Interviewer: The target is a HIRAN domain-containing protein from Pelagibacterium luteolum: MAFAAGGAAPAFASTVRSARSWEMATYVCNTDNCALPPVAGANLTLSPDPSRAYDTQSVLLEHNGQKLGYLPRHIGHLVSGMLSLGIPIEAQVRRVRTAPRLKIDIALKASA

The starting nanobody, numbered sequentially, is: QVQLQESGGGLVQAGGSLRLSCAASGSIFSRSIMGWYRQAPGKQRELVAVIQGSISNYADSVKGRFTISRDNAKNTVYLQMDSLRPEDTAVYYCNAFTLRPPYKNYWGQGTQVTVSS

In silico complex, binder last:
Amino acid sequence: MAFAAGGAAPAFASTVRSARSWEMATYVCNTDNCALPPVAGANLTLSPDPSRAYDTQSVLLEHNGQKLGYLPRHIGHLVSGMLSLGIPIEAQVRRVRTAPRLKIDIALKASA
Amino acid sequence: QVQLQESGGGLVQAGGSLRLSCAASGSIFSRSIMGWYRQAPGKQRELVAVIQGSISNYADSVKGRFTISRDNAKNTVYLQMDSLRPEDTAVYYCNAFTLRPPYKNYWGQGTQVTVSS
């Protein structure tokens, strides 16, 4: 299967797999108000948050409707831009540590 | 130090064309998602086009008019802008986002594009 990026499959998608995917390891920032930490393997929702006054290109991370925090600034800016172009991006929890403070490590994956 | 260098901006009449270039260092170019952003006066900077490998994506406002492309031998990314409109007036910035830790973000200094009616 050659579908790695770009959304819609072309009618002749049997040839070379031209779409590329990428993955980056990052973490959730601003977890102070996270009441219910996720577990490893959880898939997260990425939501651009233009209402955040000091960073209108921020990306909120949620799980089961609960706010976890935000992507680091420069990664959030990239992801916000790519989402605005219609590029699907997945976020998945890799590791959660609760001591000395909550730390949520995640992977971001994109099809294009 | 200069990691990305844009060129090709200028004044053009509506309906005209312009080609922007962005030369990058080979190590940045080969490891990065390359993109073009623009910022019009009083507006937020917006991503208009991005390219990784052979795959490109565009903002709805420029689809069918702008084409991003790359020349791997020259470590250069281009933005061909056709059917230009006054609304395309902005400073255009080349961007590189490296896909290796620490996932660094590089910006050019920007090049002005002005489309007169």

Designer: However plausible, all the structures and binding effects here are computed, not measured.

Interviewer: Imagine the binder with p.Ile33Leu + p.Leu99Gly. How does its affinity compare?

Designer: Predicted affinity is far lower, with no reliable pose. In the parent sequence, CDR1's Ile33 and CDR3's Leu99 both rest against target Trp22, and Ile33 also meets Met82. Reshaping one side chain and removing the other probably weakens that hydrophobic cover.

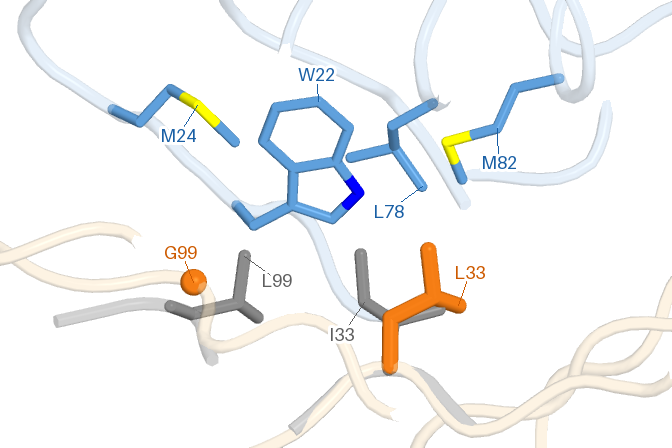
p.Ile33Leu + p.Leu99Gly on the parent pose, with old side chains gray, new ones orange, and target residues including Trp22 and Met82 blue. Only one of the repeated predictions is pictured each time, with dashes for its possible hydrogen bonds; the text follows the consensus of the predictions, so the two can differ.

Interviewer: Does p.Gln52Phe + p.Ile55Leu + p.Arg100Gly + p.Pro101Asn leave affinity intact?

Designer: No, predicted affinity drops. In CDR2, Phe52 gains packing with target Ser21 and Trp22, while Leu55 keeps Ala112. But the binder's Tyr103 loses target Met24, Ala25 and His74. Positions 100 and 101 make no lasting contact, so perhaps their replacements loosen CDR3.

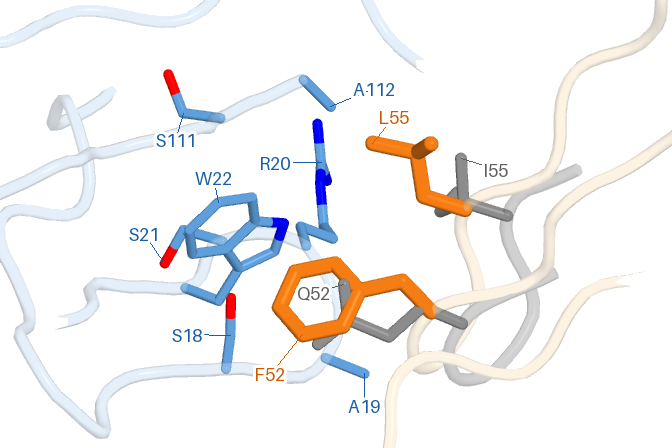
p.Gln52Phe + p.Ile55Leu near target Ser21, Trp22 and Ala112.

Interviewer: Does p.Val50Ser + p.Ile55Val + p.Tyr58Ser + p.Tyr103Phe hold on as well as before?

Designer: No, it is predicted to hold far less well, and its placement is uncertain. The CDR2 replacements shrink side chains beside target Leu85 and Ala112. Phe103 lacks the hydroxyl with which tyrosine can bond to the backbone of target Ala25. Any of these might contribute.

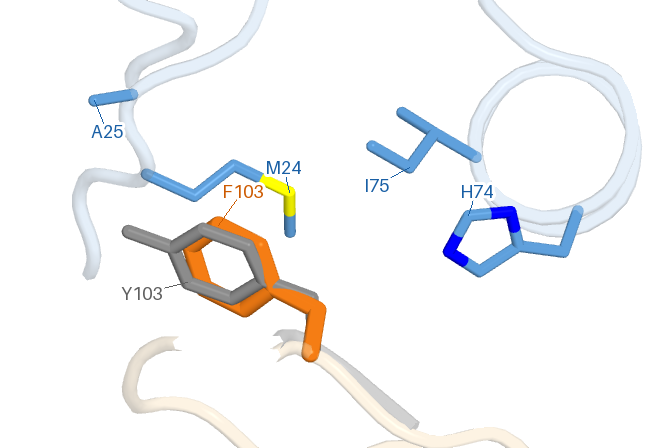
p.Tyr103Phe on the parent pose, near target Met24, Ala25 and His74.

Interviewer: What would you anticipate from p.Ile33Leu + p.Ile55Leu + p.Phe97Leu + p.Asn105Gln?

Designer: A large predicted decline, without a dependable pose. CDR3's Phe97 normally fits against target Met24, His74, Ile75 and Leu78. These replacements look conservative, but leucine's different shape may fit poorly there or at position 33.

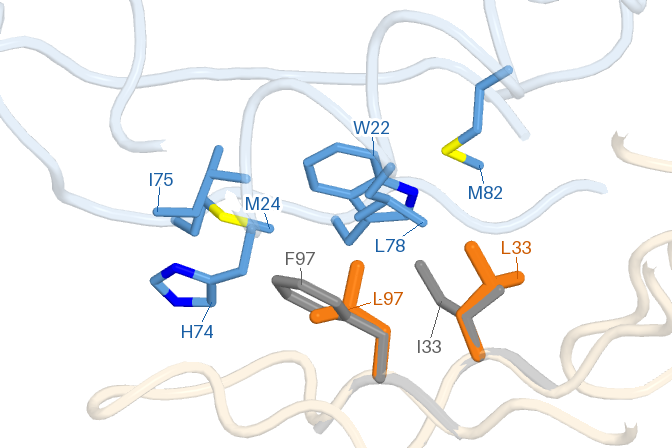
p.Phe97Leu + p.Ile33Leu on the parent pose, near target Trp22, Met24 and Leu78.

Interviewer: Judge p.Asn57Glu + p.Phe97Trp: does binding drop?

Designer: Yes, predicted binding drops sharply, and no convincing complex emerges. Tryptophan may crowd the space Phe97 fills, while glutamate brings a charge to where CDR2's Asn57 meets the nonpolar target residues Leu85 and Ile87.

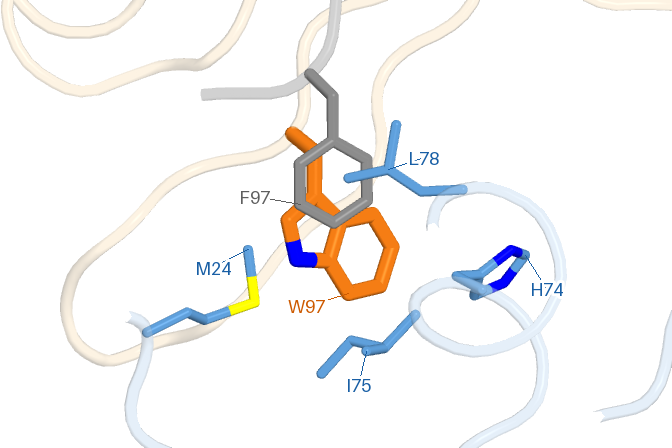
p.Phe97Trp near target Met24, His74, Ile75 and Leu78.

Interviewer: How would p.Ile33Val + p.Asn57Lys + p.Phe97Ser + p.Tyr103Arg compare?

Designer: Expected affinity is much lower, with the pose unresolved. Valine and serine offer less hydrophobic surface to target Trp22 and Met24, and the other replacements put positive charges beside largely nonpolar patches.

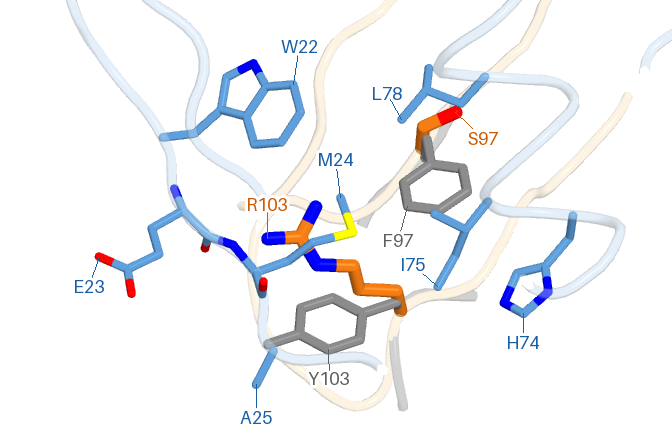
p.Tyr103Arg + p.Phe97Ser on the parent pose, near target Met24, His74 and Ile75.

Interviewer: Is affinity preserved with p.Ile33Ala + p.Leu99Arg?

Designer: No, computed affinity falls steeply, and the binder finds no clear placement. Both of these hydrophobic partners of target Trp22 change again, one becoming tiny and the other charged, which probably leaves that patch poorly covered.

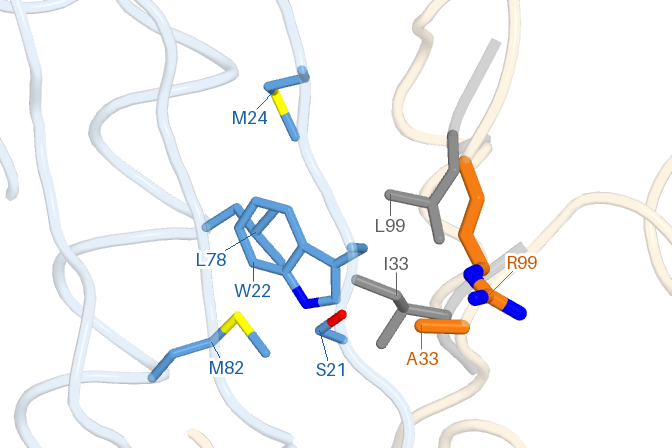
p.Leu99Arg + p.Ile33Ala on the parent pose, near target Trp22 and Met82.

Interviewer: Does p.Ile55Leu + p.Asn57Gln + p.Tyr103Trp + p.Asn105Phe keep its hold?

Designer: No, the predicted hold is far weaker, with no trustworthy pose. Tyr103 bonds to target Ala25 and His74, and Asn105 grazes that histidine. Bulkier rings at both positions might obstruct CDR3, though the CDR2 replacements could also matter.

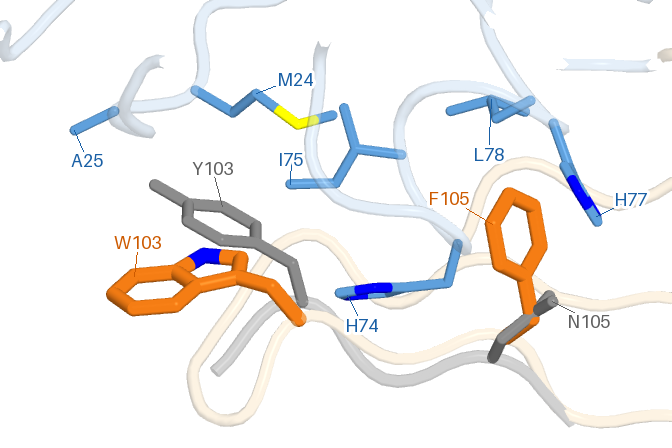
p.Tyr103Trp + p.Asn105Phe on the parent pose, near target Ala25 and His74.

Interviewer: What do you expect from p.Gln52Phe + p.Tyr58Phe + p.Phe97Ile + p.Tyr103Asn?

Designer: A predicted improvement, so this becomes the parent sequence. Asn103 keeps tyrosine's hydrogen bonds to target Ala25 and His74, adds a bond to Thr26, and rests against Ile75. Its compact amide can both donate and accept, which may suit this strand. Ile97 retains target Met24, His74 and Leu78, Phe52 settles against Trp22, and Phe58 still only brushes Leu85. The binder's Ile33 also gains target Leu78, and Leu99 gains Met24, though Val50 loses its packing with Leu85. No single replacement can take the credit.

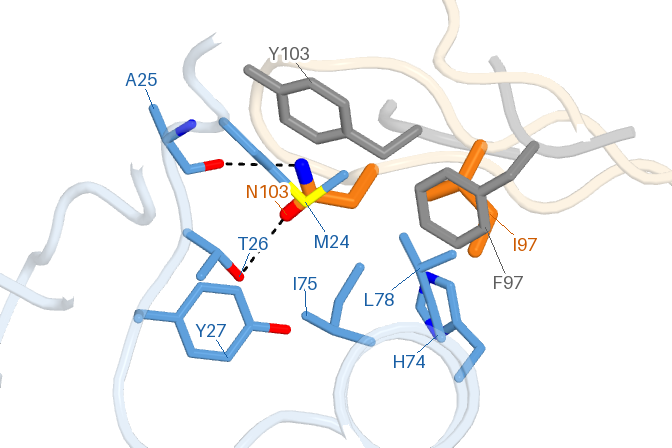
p.Tyr103Asn + p.Phe97Ile near target Met24, Ala25, Thr26 and His74.

Interviewer: Does binding drop with p.Val50Thr + p.Ala59Pro?

Designer: Yes, steeply, in the prediction. Both CDR2 positions previously just skim the target. Now Thr50 meets target Leu78 and the pose moves. Framework Tyr37 and Gln44 gain hydrogen bonds, but Leu47 loses target Gly81 and Met82. Proline's rigid backbone may help disturb that seating.

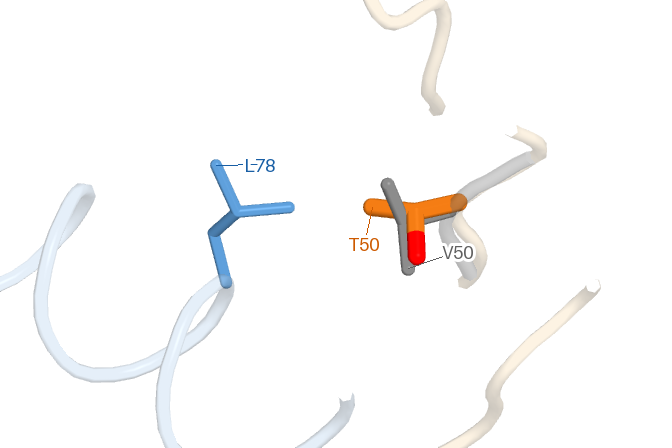
p.Val50Thr near target Leu78, with the parent binder laid onto the new pose.

Interviewer: Imagine p.Ile33Leu + p.Ser54Asp + p.Asn57His + p.Asn103Asp. Where does affinity land?

Designer: Far lower, by prediction. Asp103 still bonds to target Thr26 and His74 but loses the Ala25 backbone, plausibly because a carboxylate cannot donate a hydrogen bond. His57 gives up asparagine's bond to the backbone of target Leu85. Leu33 trades target Met82 for Trp22 and Met24, and Asp54 makes no lasting contact.

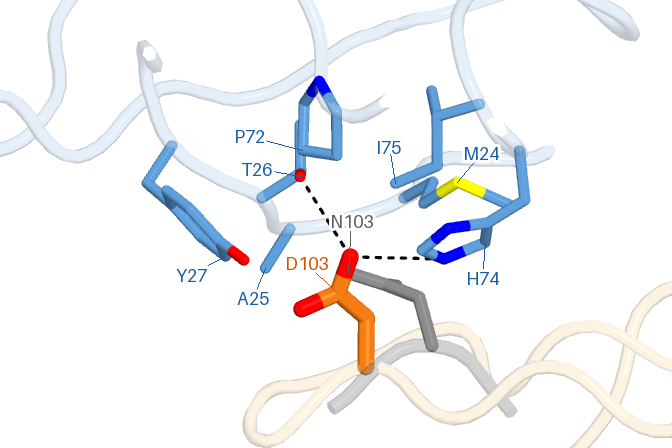
p.Asn103Asp near target Ala25, Thr26 and His74.

Interviewer: Does p.Phe52Met + p.Gly53Lys leave affinity intact?

Designer: Predicted affinity actually rises, and both replacements join the parent sequence. Met52 keeps the ring's contact with target Trp22 and also reaches Met82, although the binder's Ile55 loses Trp22. A flexible hydrophobic chain may span that patch better. Neither glycine nor lysine at 53 steadily touches the target, so contacts leave its role unexplained.

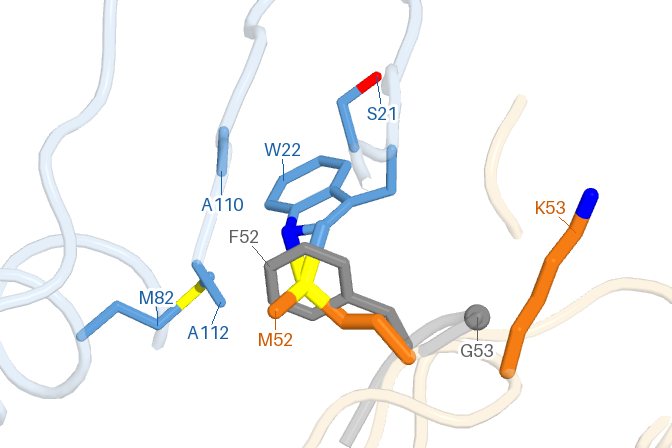
p.Phe52Met + p.Gly53Lys near target Trp22 and Met82.

Interviewer: Does p.Asn57Asp + p.Leu99Glu + p.Pro102Ser + p.Asn105Tyr hold on as well?

Designer: No, its modelled hold is much weaker. Leu99 packs against target Met24 and pairs backbone to backbone with Ala25, whereas Glu99 does neither, perhaps because charge suits that spot poorly. Asp57 and Tyr105 keep target Ile87 and His74 respectively, and position 102 stays marginal. The pose moves, costing the binder's Ile33 and Ile97 some packing.

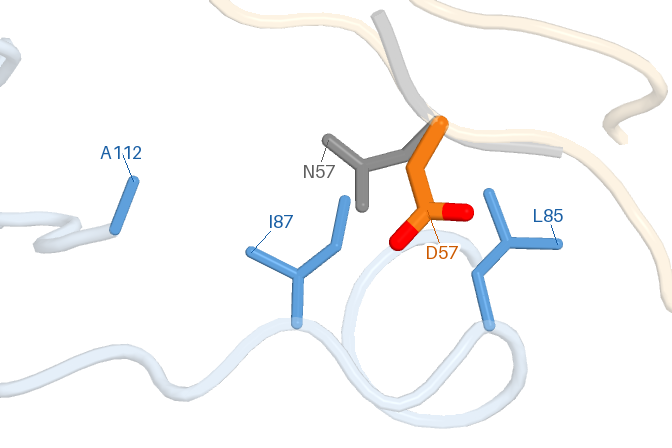
p.Asn57Asp near target Leu85, Ile87 and Ala112.

Interviewer: What would you anticipate from p.Ser54His + p.Asn57Asp + p.Leu99Thr + p.Asn103Asp?

Designer: A large predicted decline. Thr99 preserves leucine's contacts and His54 stays peripheral, but Asp103 retains only a bond to target His74, and Asp57 leaves Ile87. The binder shifts, with Ile33 and Met52 both losing target Met82. Aspartate again seems a poor substitute for the amide at 103.

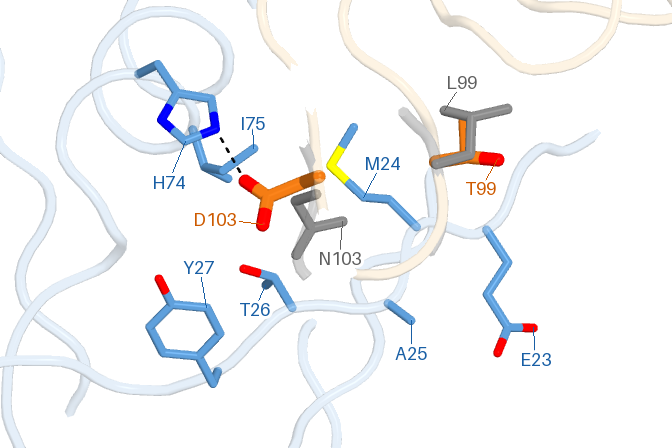
p.Asn103Asp + p.Leu99Thr near target Met24, Ala25, Thr26 and His74.

Interviewer: Judge p.Ile33Asn + p.Asn57Met + p.Thr98Phe + p.Asn105Glu: does binding drop?

Designer: Yes, predicted binding drops. Asn33 bonds to target Trp22 but surrenders isoleucine's packing against Trp22, Leu78 and Met82, probably a poor trade on such an oily surface. The other replaced positions keep similar contacts.

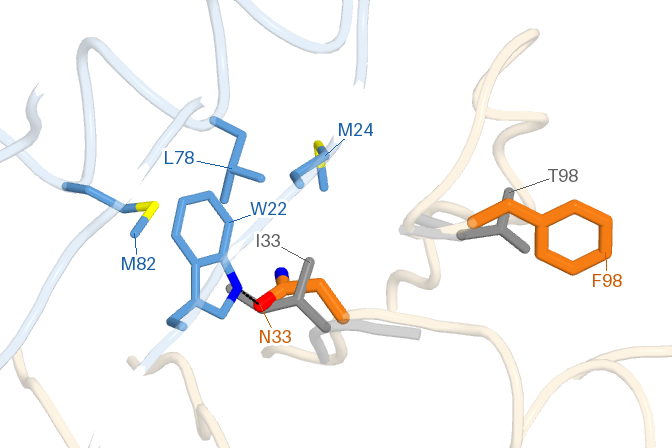
p.Ile33Asn + p.Thr98Phe near target Trp22, Met24, Leu78 and Met82.

Interviewer: How would p.Ile55Tyr + p.Asn57Met + p.Leu99Phe + p.Asn103Gln compare?

Designer: Predicted affinity is far lower. Gln103 keeps target Ala25 and Ile75 but loses the bonds to Thr26 and His74, suggesting that the amide's reach matters. Phe99 swaps target Met24 for Trp22, Tyr55 loses Arg20, and Met57 keeps Ile87.

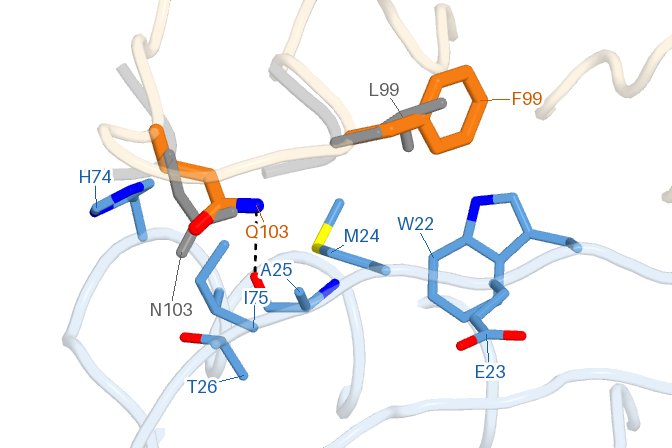
p.Asn103Gln + p.Leu99Phe near target Trp22, Met24, Thr26 and His74.

Interviewer: Does affinity survive p.Ile97Phe + p.Arg100Gly?

Designer: No, computed affinity drops. Phe97 touches the same target residues as isoleucine, and Gly100 loses only a faint contact with Ala25. Yet the pose moves, and the binder's Ile33, Arg45 and Met52 lose target Leu78, Gln57 and Met82 respectively. The larger ring or a looser loop could be responsible.

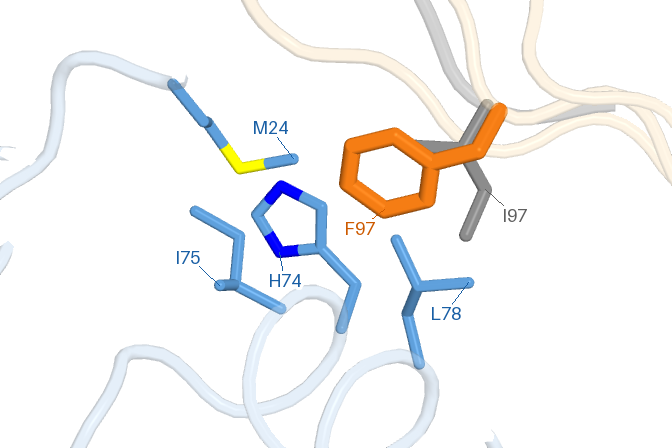
p.Ile97Phe near target Met24, His74, Ile75 and Leu78, with the parent binder laid onto the new pose.

Interviewer: Which design comes out best?

Designer: The one carrying p.Gln52Met + p.Gly53Lys + p.Tyr58Phe + p.Phe97Ile + p.Tyr103Asn. It has a confidently modelled interface and is predicted to bind far better than the start: QVQLQESGGGLVQAGGSLRLSCAASGSIFSRSIMGWYRQAPGKQRELVAVIMKSISNFADSVKGRFTISRDNAKNTVYLQMDSLRPEDTAVYYCNAITLRPPNKNYWGQGTQVTVSS

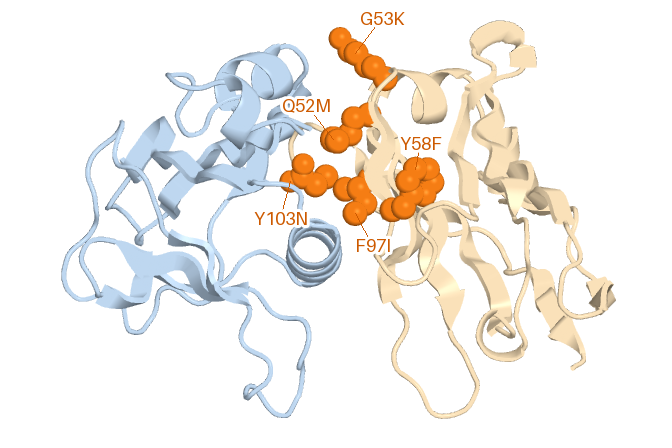
The final complex, with the target pale blue, the binder pale orange and the replaced side chains as orange spheres.

Interviewer: What does this target want from a binder?

Designer: The predictions favor aliphatic side chains over the target's hydrophobic patch, with the binder's Ile33 and Met52 covering Trp22 and Met82, and Ile97 fitting among Met24, His74, Ile75 and Leu78. Beside it, they favor Leu99 pairing with the backbone of target Ala25, and a short, neutral Asn103 bonding to Ala25, Thr26 and His74.

The framework also contributes, with Leu47 against the target helix at Gly81, Met82 and Leu85, and Gln44 and Arg45 bonding to target Thr56 and Gln57. At the rim, the binder's Ile55 meets target Arg20 and Ala112, and Asn57 meets Ile87.

Designs fare worse in prediction with small or polar residues at 33, charge at 57, 99 or 103, glutamine at 103, or glycine at 99 or 100. Since every step combines replacements, these are tendencies, with no single cause isolated.